A nanobody against a bacterial EAL domain-containing protein

The target, an EAL domain-containing protein from Pseudomonadota: MNVIPFRPRPQSEPLAFAIGARVDLRVGALAGGVIRPFGQPEEAFQYSNLSRLVRGARMAWLERSAPAVLTLAVPHEIQSTLEADMLSEAAIEAGCTRRNFNFQLNERELVKAGAGLAEELRARGWNVVLRGDPECPLPFGARARNLYCELVLQPPPTPDPFLAMDEGDRSPLGRRLLAAKAAGLTITAESVLTASLARTLAIAGFERGGGPFAEAALR

The starting nanobody: QVQLVESGGGLVQAGGSLRLSCAASGFTDLIYHMAWYRQAPGKEREWVAAIYIRSGGTRYADSVKGRFTISRDNAKNTVYLQMNSLKPEDTAVYYCNVVLEVRLMVFIEYWGQGTQVTVSA

The predicted pose of the binder on its target:
């Protein structure tokens, strides 16, 4: 008697996720996507669930026919419990390559626990995206160009278009943007509501953006 | 409640054919794509084929390209996998996979319980 158990096993349970668009702020062209799983982070980041999540997101992304890179957003709640081998193996199992897939890590957790996870992911060839935390900024010395490829920040609602200008601008955000640019990082605005804000942020030194403005590229 | 029911599995000799079906129910017109995966004993579950609902596009794993065909009944939410020129290495439990887009780029992935395909030499 070939009876299938009625109660679903972990691999058979529904899995929910979103992909947020990232666009080039000047032209509005799709530049990438960011995967955010729903539900309990501990469950989503179990090895078998994570590889399913990443592959599912890749298959959904392929319908857009963009060769744009996907980034997995690591939730801050569980970042300190994760190991680079598990993340790397899940992405490889899902069919990702170092060219088409990145990991996004939270800056506050890197400050608290050290940059070891970022270093180990880089040692395995993965690009690392840094989700910035204005209260816990990492210094961007010479080593930053080897660890991080991108800085993601939530911009102020009315940004000064001259934030990334010369050394005369002493605001903490302006200094941070200049330091990140000098380290070779792409600078991304996490949520951009309007085309007008996108233009202001581009002048201010942001290269990419997400949020409602970016969603137009998915239509 | 979303439900996926696979059928059509069985025992077949190498070189033979089988047609798998997956009937999806319990949802509205939110299907983004439907797919087949398979899992051989002791191996990881691997993707086999997918069909995207809006574009009608299909994609296949290299190991099955030219031998397997995924298709969908436009009138029903049923996906088929026609498997021709079967090989012993195609032996696996085949799982139906459905992805719904509940909002722009927000997805829920569902799995069936699987159907056994055994290919004898």
């Amino acid at each position: 008697m070939n009876v299938i158990p009625f109660r679903p096993r972990p691999q058979s349970e529904p899995l929910a996720f979103a992909i947020g668009a990232r666009v080039d702020l000047r032209v509005g062209a799709l530049a990438g996507g960011v995967i955010r799983p729903f539900g309990q982070p501990e469950e989503a980041f179990q090895y078998s669930n994570l590889s399913r999540l990443v592959r599912g997101a890749r298959m959904a992304w392929l319908e857009r026919s963009a060769p744009a890179v996907l980034t997995l957003a690591v939730p801050h709640e569980i970042q300190s419990t994760l190991e680079a081998d598990m993340l790397s193996e899940a992405a490889i199992e899902a069919g990702c390559t170092r060219r088409n897939f990145n990991f996004q890590l939270n800056e506050r957790e890197l400050v608290k626990a050290g940059a070891g996870l970022a270093e180990e992911l880089r040692a395995r060839g993965w690009n690392v995206v840094l989700r910035g935390d204005p209260e816990c900024p990492l210094p961007f010395g010479a080593r930053a160009r080897n660890l991080y490829c991108e800085l993601v920040l939530q911009p102020p609602p009315t940004p000064d278009p001259f934030l990334a200008m010369d050394e005369g601008d002493r605001s903490p955000l302006g200094r941070r943007l200049l330091a990140a640019k000098a380290a070779g990082l792409t600078i991304t605005a996490e949520s951009v509501l309007t085309a007008s804000l996108a233009r202001t942020l581009a002048i201010a030194g942001f290269e990419r953006g997400g949020g409602p403005f970016a969603e137009a590229a998915l239509r | 409640q979303v439900q996926l029911v696979e059928s059509g599995g069985g025992l077949v000799q190498a070189g033979g054919s089988l047609r798998l079906s997956c009937a999806a129910s319990g949802f509205t017109d939110l299907i983004y794509h439907m797919a087949w995966y398979r899992q051989a004993p002791g191996k990881e579950r691997e993707w086999v084929a997918a069909i995207y609902i809006r574009s009608g596009g299909t994609r296949y794993a290299d190991s099955v390209k030219g031998r397997f065909t995924i298709s969908r009944d436009n009138a029903k939410n049923t996906v088929y996998l026609q498997m021709n020129s079967l090989k012993p290495e195609d032996t696996a439990v085949y799982y139906c996979n459905v992805v719904l887009e509940v909002r722009l780029m927000v997805f829920i992935e569902y799995w069936g319980q699987g159907t056994q395909v055994t290919v004898s030499a």

The site includes a target strand from Leu15 to Ile19, the loop before it, and a helical face from Arg52 to Arg64. The binder's CDR3 pairs with the strand, backbone to backbone, while CDR1, CDR2 and some framework residues meet the helix. Numbering is sequential along each chain, with no antibody scheme. All structures and outcomes here are computed, and no binding has been measured. Substitutions are always in the binder, and each mutant is compared with the parent, the best design so far.

What happens with Y52N + L104P, in CDR2 and CDR3? Prediction: the mutant scores below the parent. Binder Tyr52 lay against target Met59 and Glu63 and hydrogen-bonded to the Met59 backbone; the shorter Asn only bonds to Glu63. Proline at 104 gives up leucine's contacts with target Leu218 and Arg219. Either loss could matter.

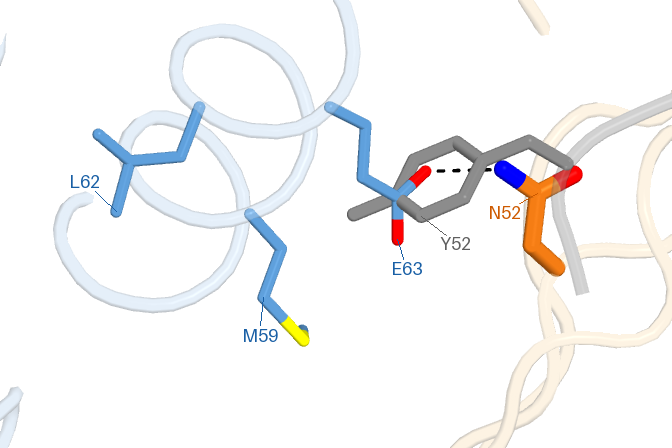
Y52N near target Met59, Leu62 and Glu63; in all close-ups the old side chain is gray, the new one orange and the target blue. Dashes in these pictures mark polar contacts in a single prediction; a bond that most other predictions lack is treated as absent in the text.

How does Y32P + F107I, in CDR1 and CDR3, fare? Prediction: it underperforms badly in silico. No reliable complex emerges, so only the old contacts can guide us. Binder Tyr32 touched target Ala60 and Glu63, and Phe107 sat against target Phe17, Ile19 and Ala60. Proline may distort CDR1, or isoleucine may fill the ring's place poorly.

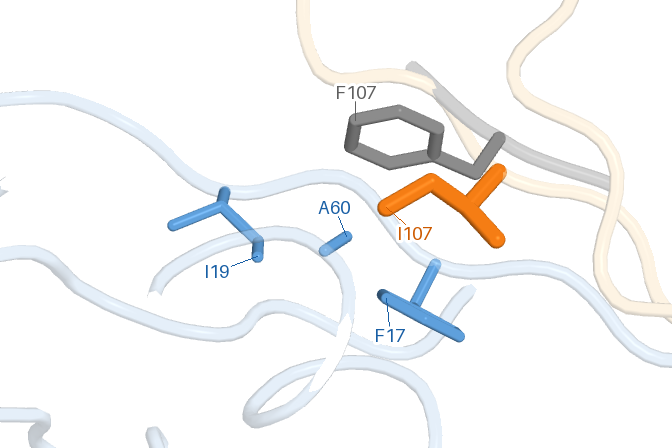
F107I with target Phe17, Ile19 and Ala60.

What about S55P + I108W, in CDR2 and CDR3? Prediction: the pair is computed to be strongly unfavorable. Proline still touches target Glu63 but lacks serine's hydrogen bond to it. Tryptophan reaches target Pro14, Ala16 and Phe38, where isoleucine only grazed the surface, while the binder's packing on target Arg55 and Met59 thins. The added bulk may shift the binder.

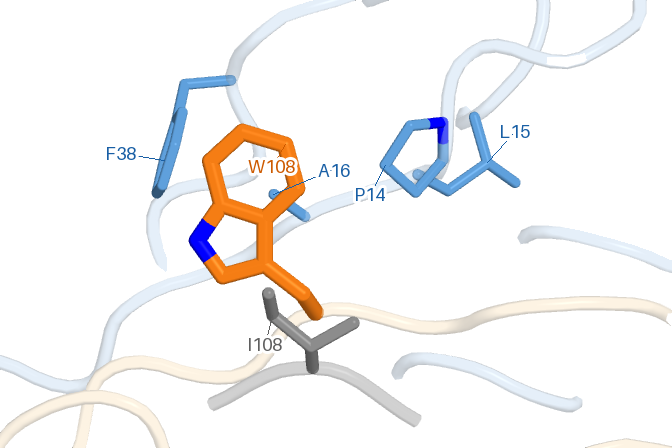
I108W with target Pro14, Leu15, Ala16 and Phe38.

Does T28V + E109D, in CDR1 and CDR3, change anything? Prediction: it outperforms the parent in silico and becomes the new parent. Neither residue at 28 has a lasting target contact. Binder Asp109 keeps glutamate's salt bridge to target Arg52 and its backbone pairing with target Leu15, and adds another hydrogen bond to the Leu15 backbone. The shorter acid plausibly serves both partners at once, although it is not tested alone.

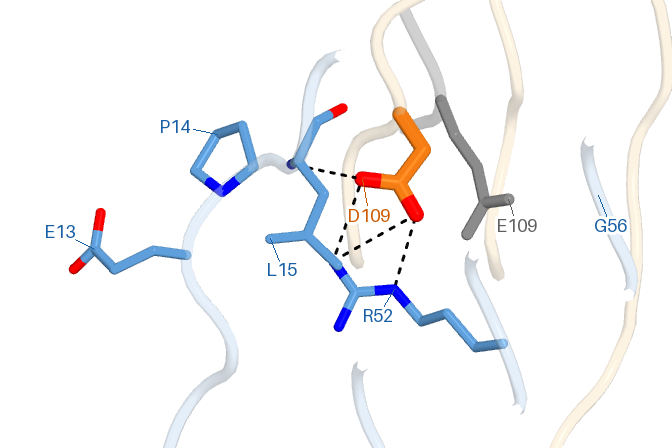
E109D with target Glu13, Pro14, Leu15, Arg52 and Gly56.

Where does H33Y + Y110I, in CDR1 and CDR3, land? Prediction: below the parent. Tyrosine at 33 touches target Gly56 and Met59, as histidine did, though binder Ala50 loses Met59. Isoleucine at 110 drops the ring's contact with target Pro14. Crowding at the helix is one possible cause, but the pair leaves this open.

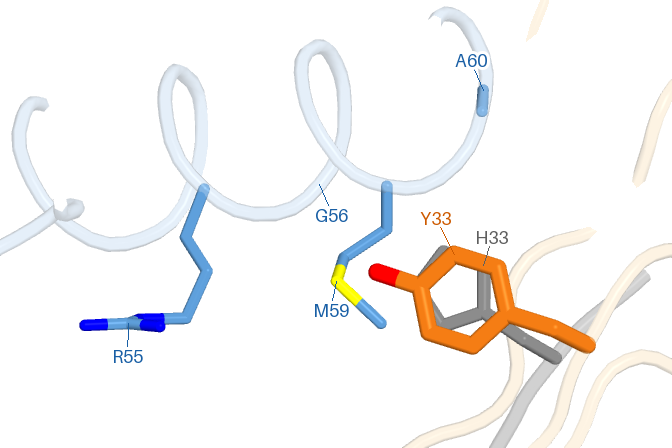
H33Y with target Arg55, Gly56, Met59 and Ala60.

What if CDR3 takes V106Y + D109F? Prediction: the mutant scores far below the parent. Tyr106 adds target Ala18 to valine's contact with Phe38. Phe109 keeps the backbone pairing and lies against target Phe17, Arg52, Leu53 and Gly56, but loses the salt bridge and extra hydrogen bond. Binder Arg45 also ends up near target Arg52, positive beside positive. More packing apparently cannot replace the acid.

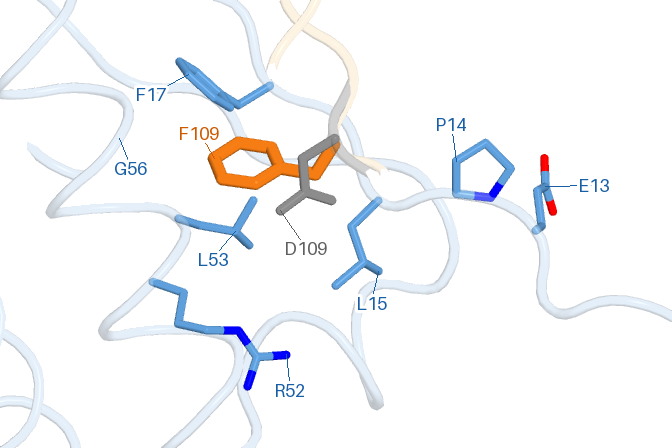
D109F with target Glu13, Pro14, Leu15, Phe17, Arg52, Leu53 and Gly56.

And Y32N + G57S, in CDR1 and CDR2? Prediction: the pair is computed to be favorable, and this mutant becomes the parent. Binder Asn32 retains the contact with target Ala60 and the hydrogen bond to Glu63 that tyrosine had in the outgoing parent, but loses the bond to the Ala60 backbone. Position 57 stays clear of the target. Binder Arg59 gains target Met59, while Ser55 releases Glu63. These contacts do not explain the gain.

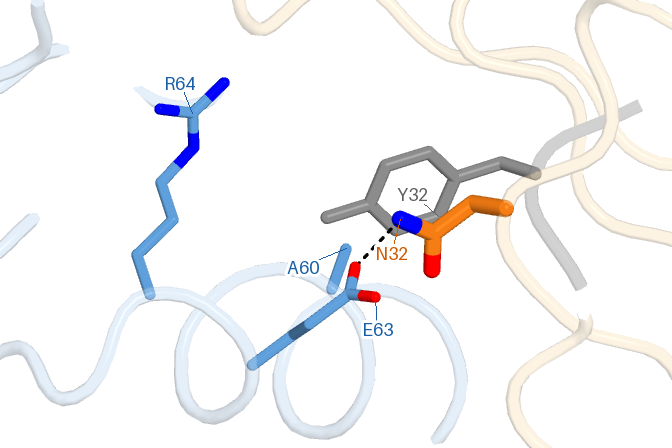
Y32N with target Ala60, Glu63 and Arg64.

How does N32A + A50I, in CDR1 and CDR2, compare? Prediction: it falls far below the parent. Alanine at 32 loses both target Ala60 and the hydrogen bond to Glu63. Isoleucine at 50 meets target Met59, as alanine did, but neighboring contacts rearrange and binder His33 leaves target Gly56. Lost reach and added bulk are both plausible causes.

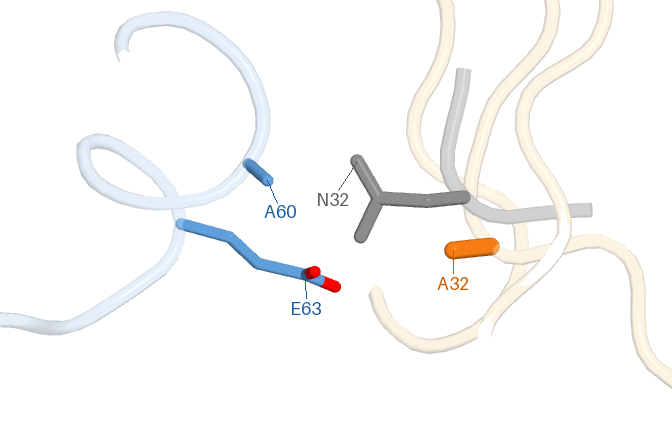
N32A with target Ala60 and Glu63.

What follows from E101L + L104I, both in CDR3? Prediction: a strongly unfavorable result in silico. Binder Glu101 formed a salt bridge with target Arg64, which the uncharged leucine merely brushes. Isoleucine at 104, branched nearer the backbone than leucine, loses target Leu218 and hardly reaches Arg219. A charge pair and a nonpolar contact vanish together, so their costs cannot be separated.

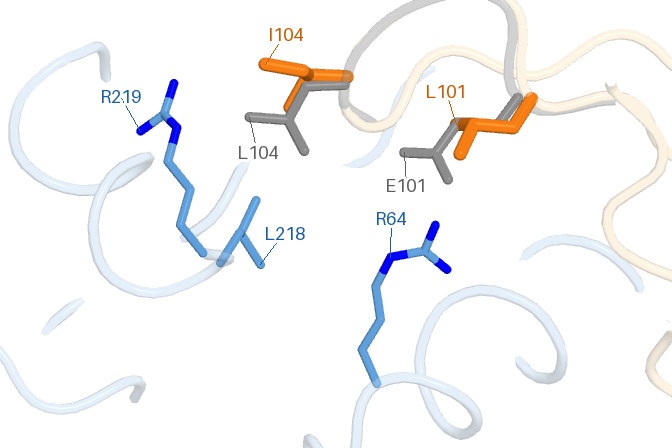
E101L + L104I with target Arg64, Leu218 and Arg219.

How about V99L + F107T, also in CDR3? Prediction: the mutant underperforms by a wide margin in silico. Leucine at 99 rests on target Gly56, which valine only skimmed. Thr107 preserves the backbone pairing and packing with target Phe17 but no longer reaches Ile19 or Ala60, and binder Asn32 loses its helix contacts. The phenylalanine ring probably helps by spanning strand and helix.

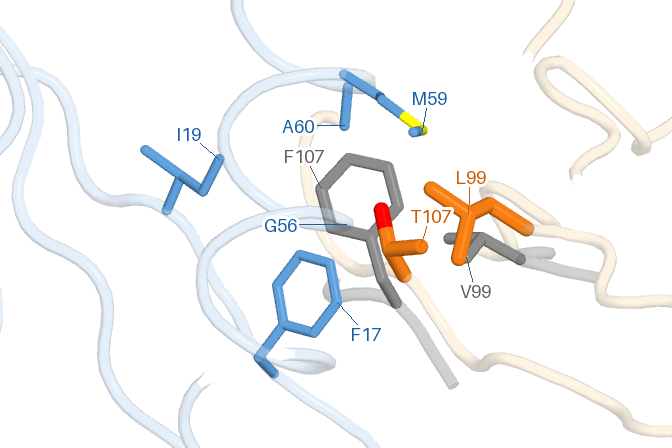
V99L + F107T with target Phe17, Ile19, Gly56, Met59 and Ala60.

What does R59K + Y110V, in CDR2 and CDR3, do? Prediction: it scores level with the parent, which stays. Lysine lies against target Met59 just as arginine did. Valine at 110 loses target Pro14 with no evident penalty. That contact looks dispensable, which turns suspicion toward H33Y in the earlier pair.

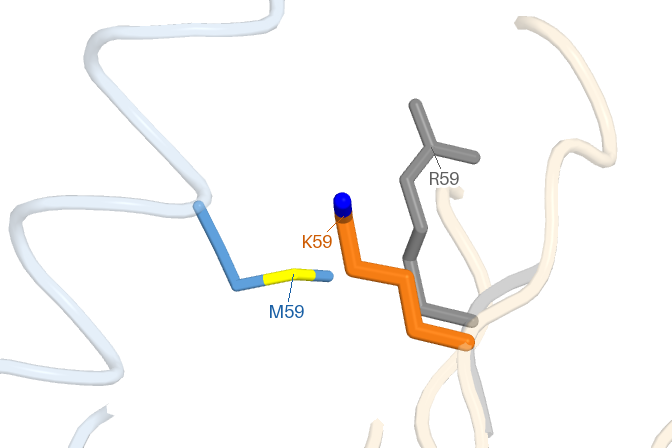
R59K with target Met59.

Does V106I + D109E, in CDR3, make a difference? Prediction: it is computed to be unfavorable. Isoleucine keeps valine's contact with target Phe38. Glu109 still pairs with the backbone of target Leu15 but lacks the extra hydrogen bond and, this time, the salt bridge to target Arg52. Glutamate made that bridge in the starting design, so the longer acid can reach it, but perhaps less dependably.

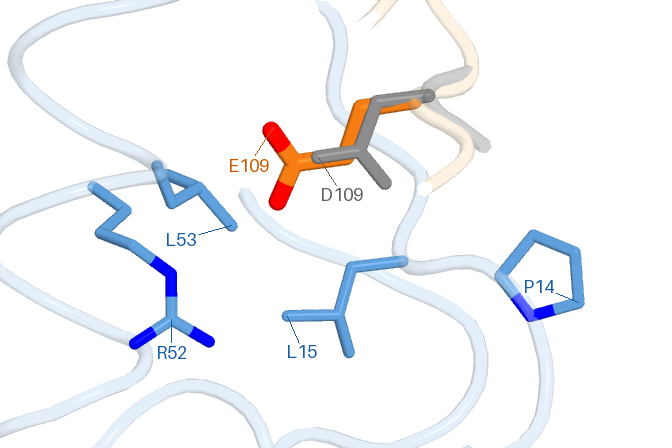
D109E with target Pro14, Leu15, Arg52 and Leu53.

Where does V28T + Y52L, in CDR1 and CDR2, stand? Prediction: about even with the parent, which is kept. Position 28 remains away from the target, and this tolerated reversal points to Asp109 as the likelier source of the earlier gain. Binder Leu52 keeps packing on target Met59 but gives up the backbone hydrogen bond and Glu63. Nonpolar cover of Met59, which asparagine lacked, may be what counts here.

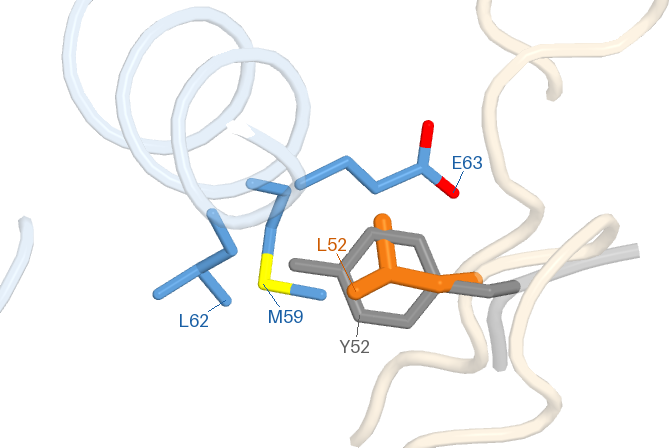
Y52L with target Met59, Leu62 and Glu63.

What comes of N32Y + L104F, in CDR1 and CDR3? Prediction: the mutant scores far below the parent. Tyr32 regains its bond to the backbone of target Ala60 and touches Glu63 without asparagine's hydrogen bond. Phe104 keeps target Leu218 but loses Arg219. Tyrosine served in earlier parents, so the ring at 104 may share the blame.

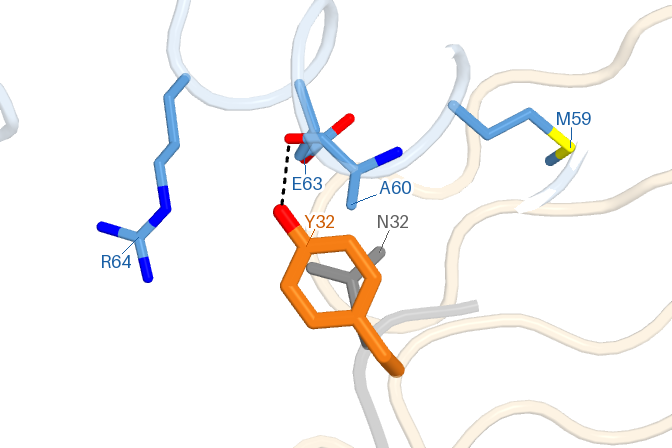
N32Y with target Met59, Ala60, Glu63 and Arg64.

And N32W + V99Y, in CDR1 and CDR3? Prediction: this pair is computed to be highly unfavorable. Trp32 lies on target Met59 and Ala60 but loses the hydrogen bond to Glu63. Tyr99 presses on target Phe17 and Gly56 and bonds to the Arg52 backbone, while binder His33 loses Gly56. Large rings may hold the binder away from its former seat on the helix.

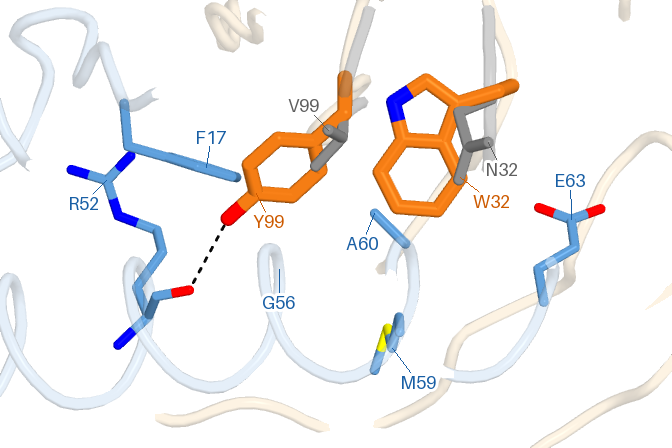
N32W + V99Y with target Phe17, Arg52, Gly56, Met59, Ala60 and Glu63.

How does Y52R + V99K, in CDR2 and CDR3, turn out? Prediction: it underperforms severely in silico. The complex cannot be modelled with confidence, so the new contacts are unknown. Binder Tyr52 covered target Met59, and Val99 lay near target Phe17 and Gly56. Long, positive side chains probably suit neither these uncharged spots nor the arginine-rich helix around them.

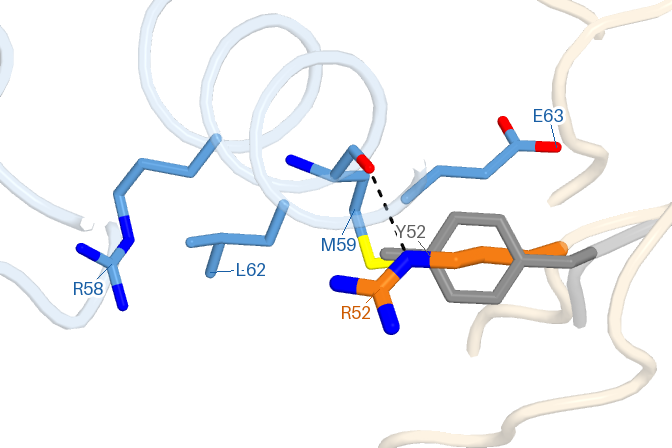
Y52R with target Arg58, Met59, Leu62 and Glu63.

What is the effect of R59L + I108V, in CDR2 and CDR3? Prediction: essentially none, and the parent stays. Leucine at 59 keeps the contact with target Met59, suggesting that a hydrocarbon stretch suffices without the charge. Val108 retains target Ala16 and lets go of Pro14, apparently at little cost.

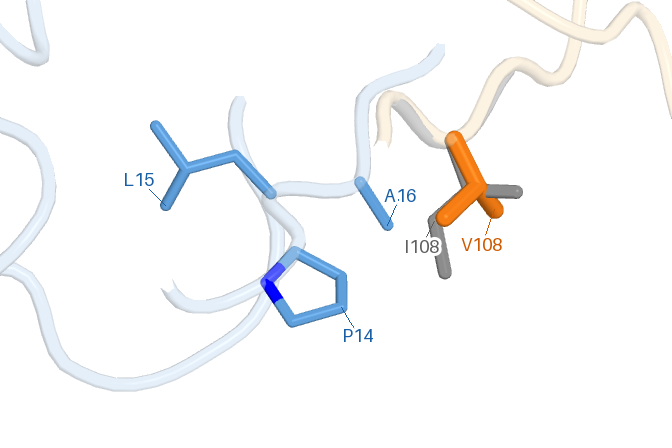
I108V with target Pro14, Leu15 and Ala16.

The best design overall carries T28V + Y32N + G57S + E109D. It scores far above the start in silico, and its interface is modelled with confidence.

Its sequence: QVQLVESGGGLVQAGGSLRLSCAASGFVDLINHMAWYRQAPGKEREWVAAIYIRSGSTRYADSVKGRFTISRDNAKNTVYLQMNSLKPEDTAVYYCNVVLEVRLMVFIDYWGQGTQVTVSA

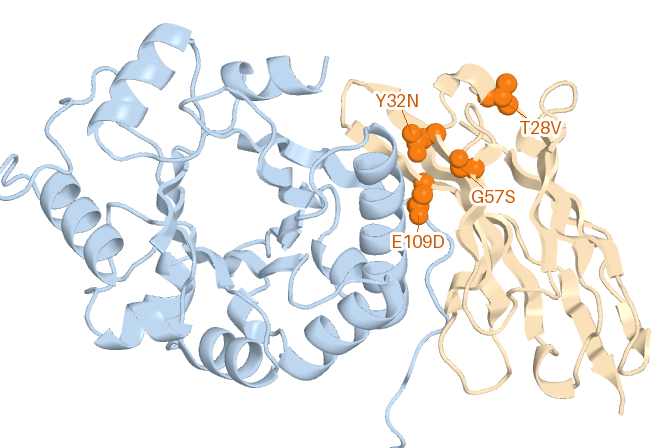
The whole final complex, with the target pale blue, the binder pale orange and side chains that differ from the start as orange spheres.

What, then, does this target want? The predictions favor a CDR3 whose backbone at 105, 107 and 109 pairs with target Ile19, Phe17 and Leu15. They favor phenylalanine at 107 between strand and helix, leucine at 104 against target Leu218 and Arg219, and acids facing the target's arginines: Glu101 for Arg64 and the short Asp109 for Arg52. Along the helix, they favor a compact polar Asn32 by target Ala60 and Glu63, with binder Tyr52 or Leu52 covering target Met59. Binder positions 28, 59 and 110 appear tolerant, and 108 accepts isoleucine or valine.

The predictions disfavor mutants that remove those acids, shrink Phe107, add bulk at binder positions 33, 50, 99 or 108, bring positive charge to 52 and 99, or put proline at the interface. Since every substitution came paired, these preferences are inferences, but they repeatedly suggest that fit and charge pairing matter more than added surface.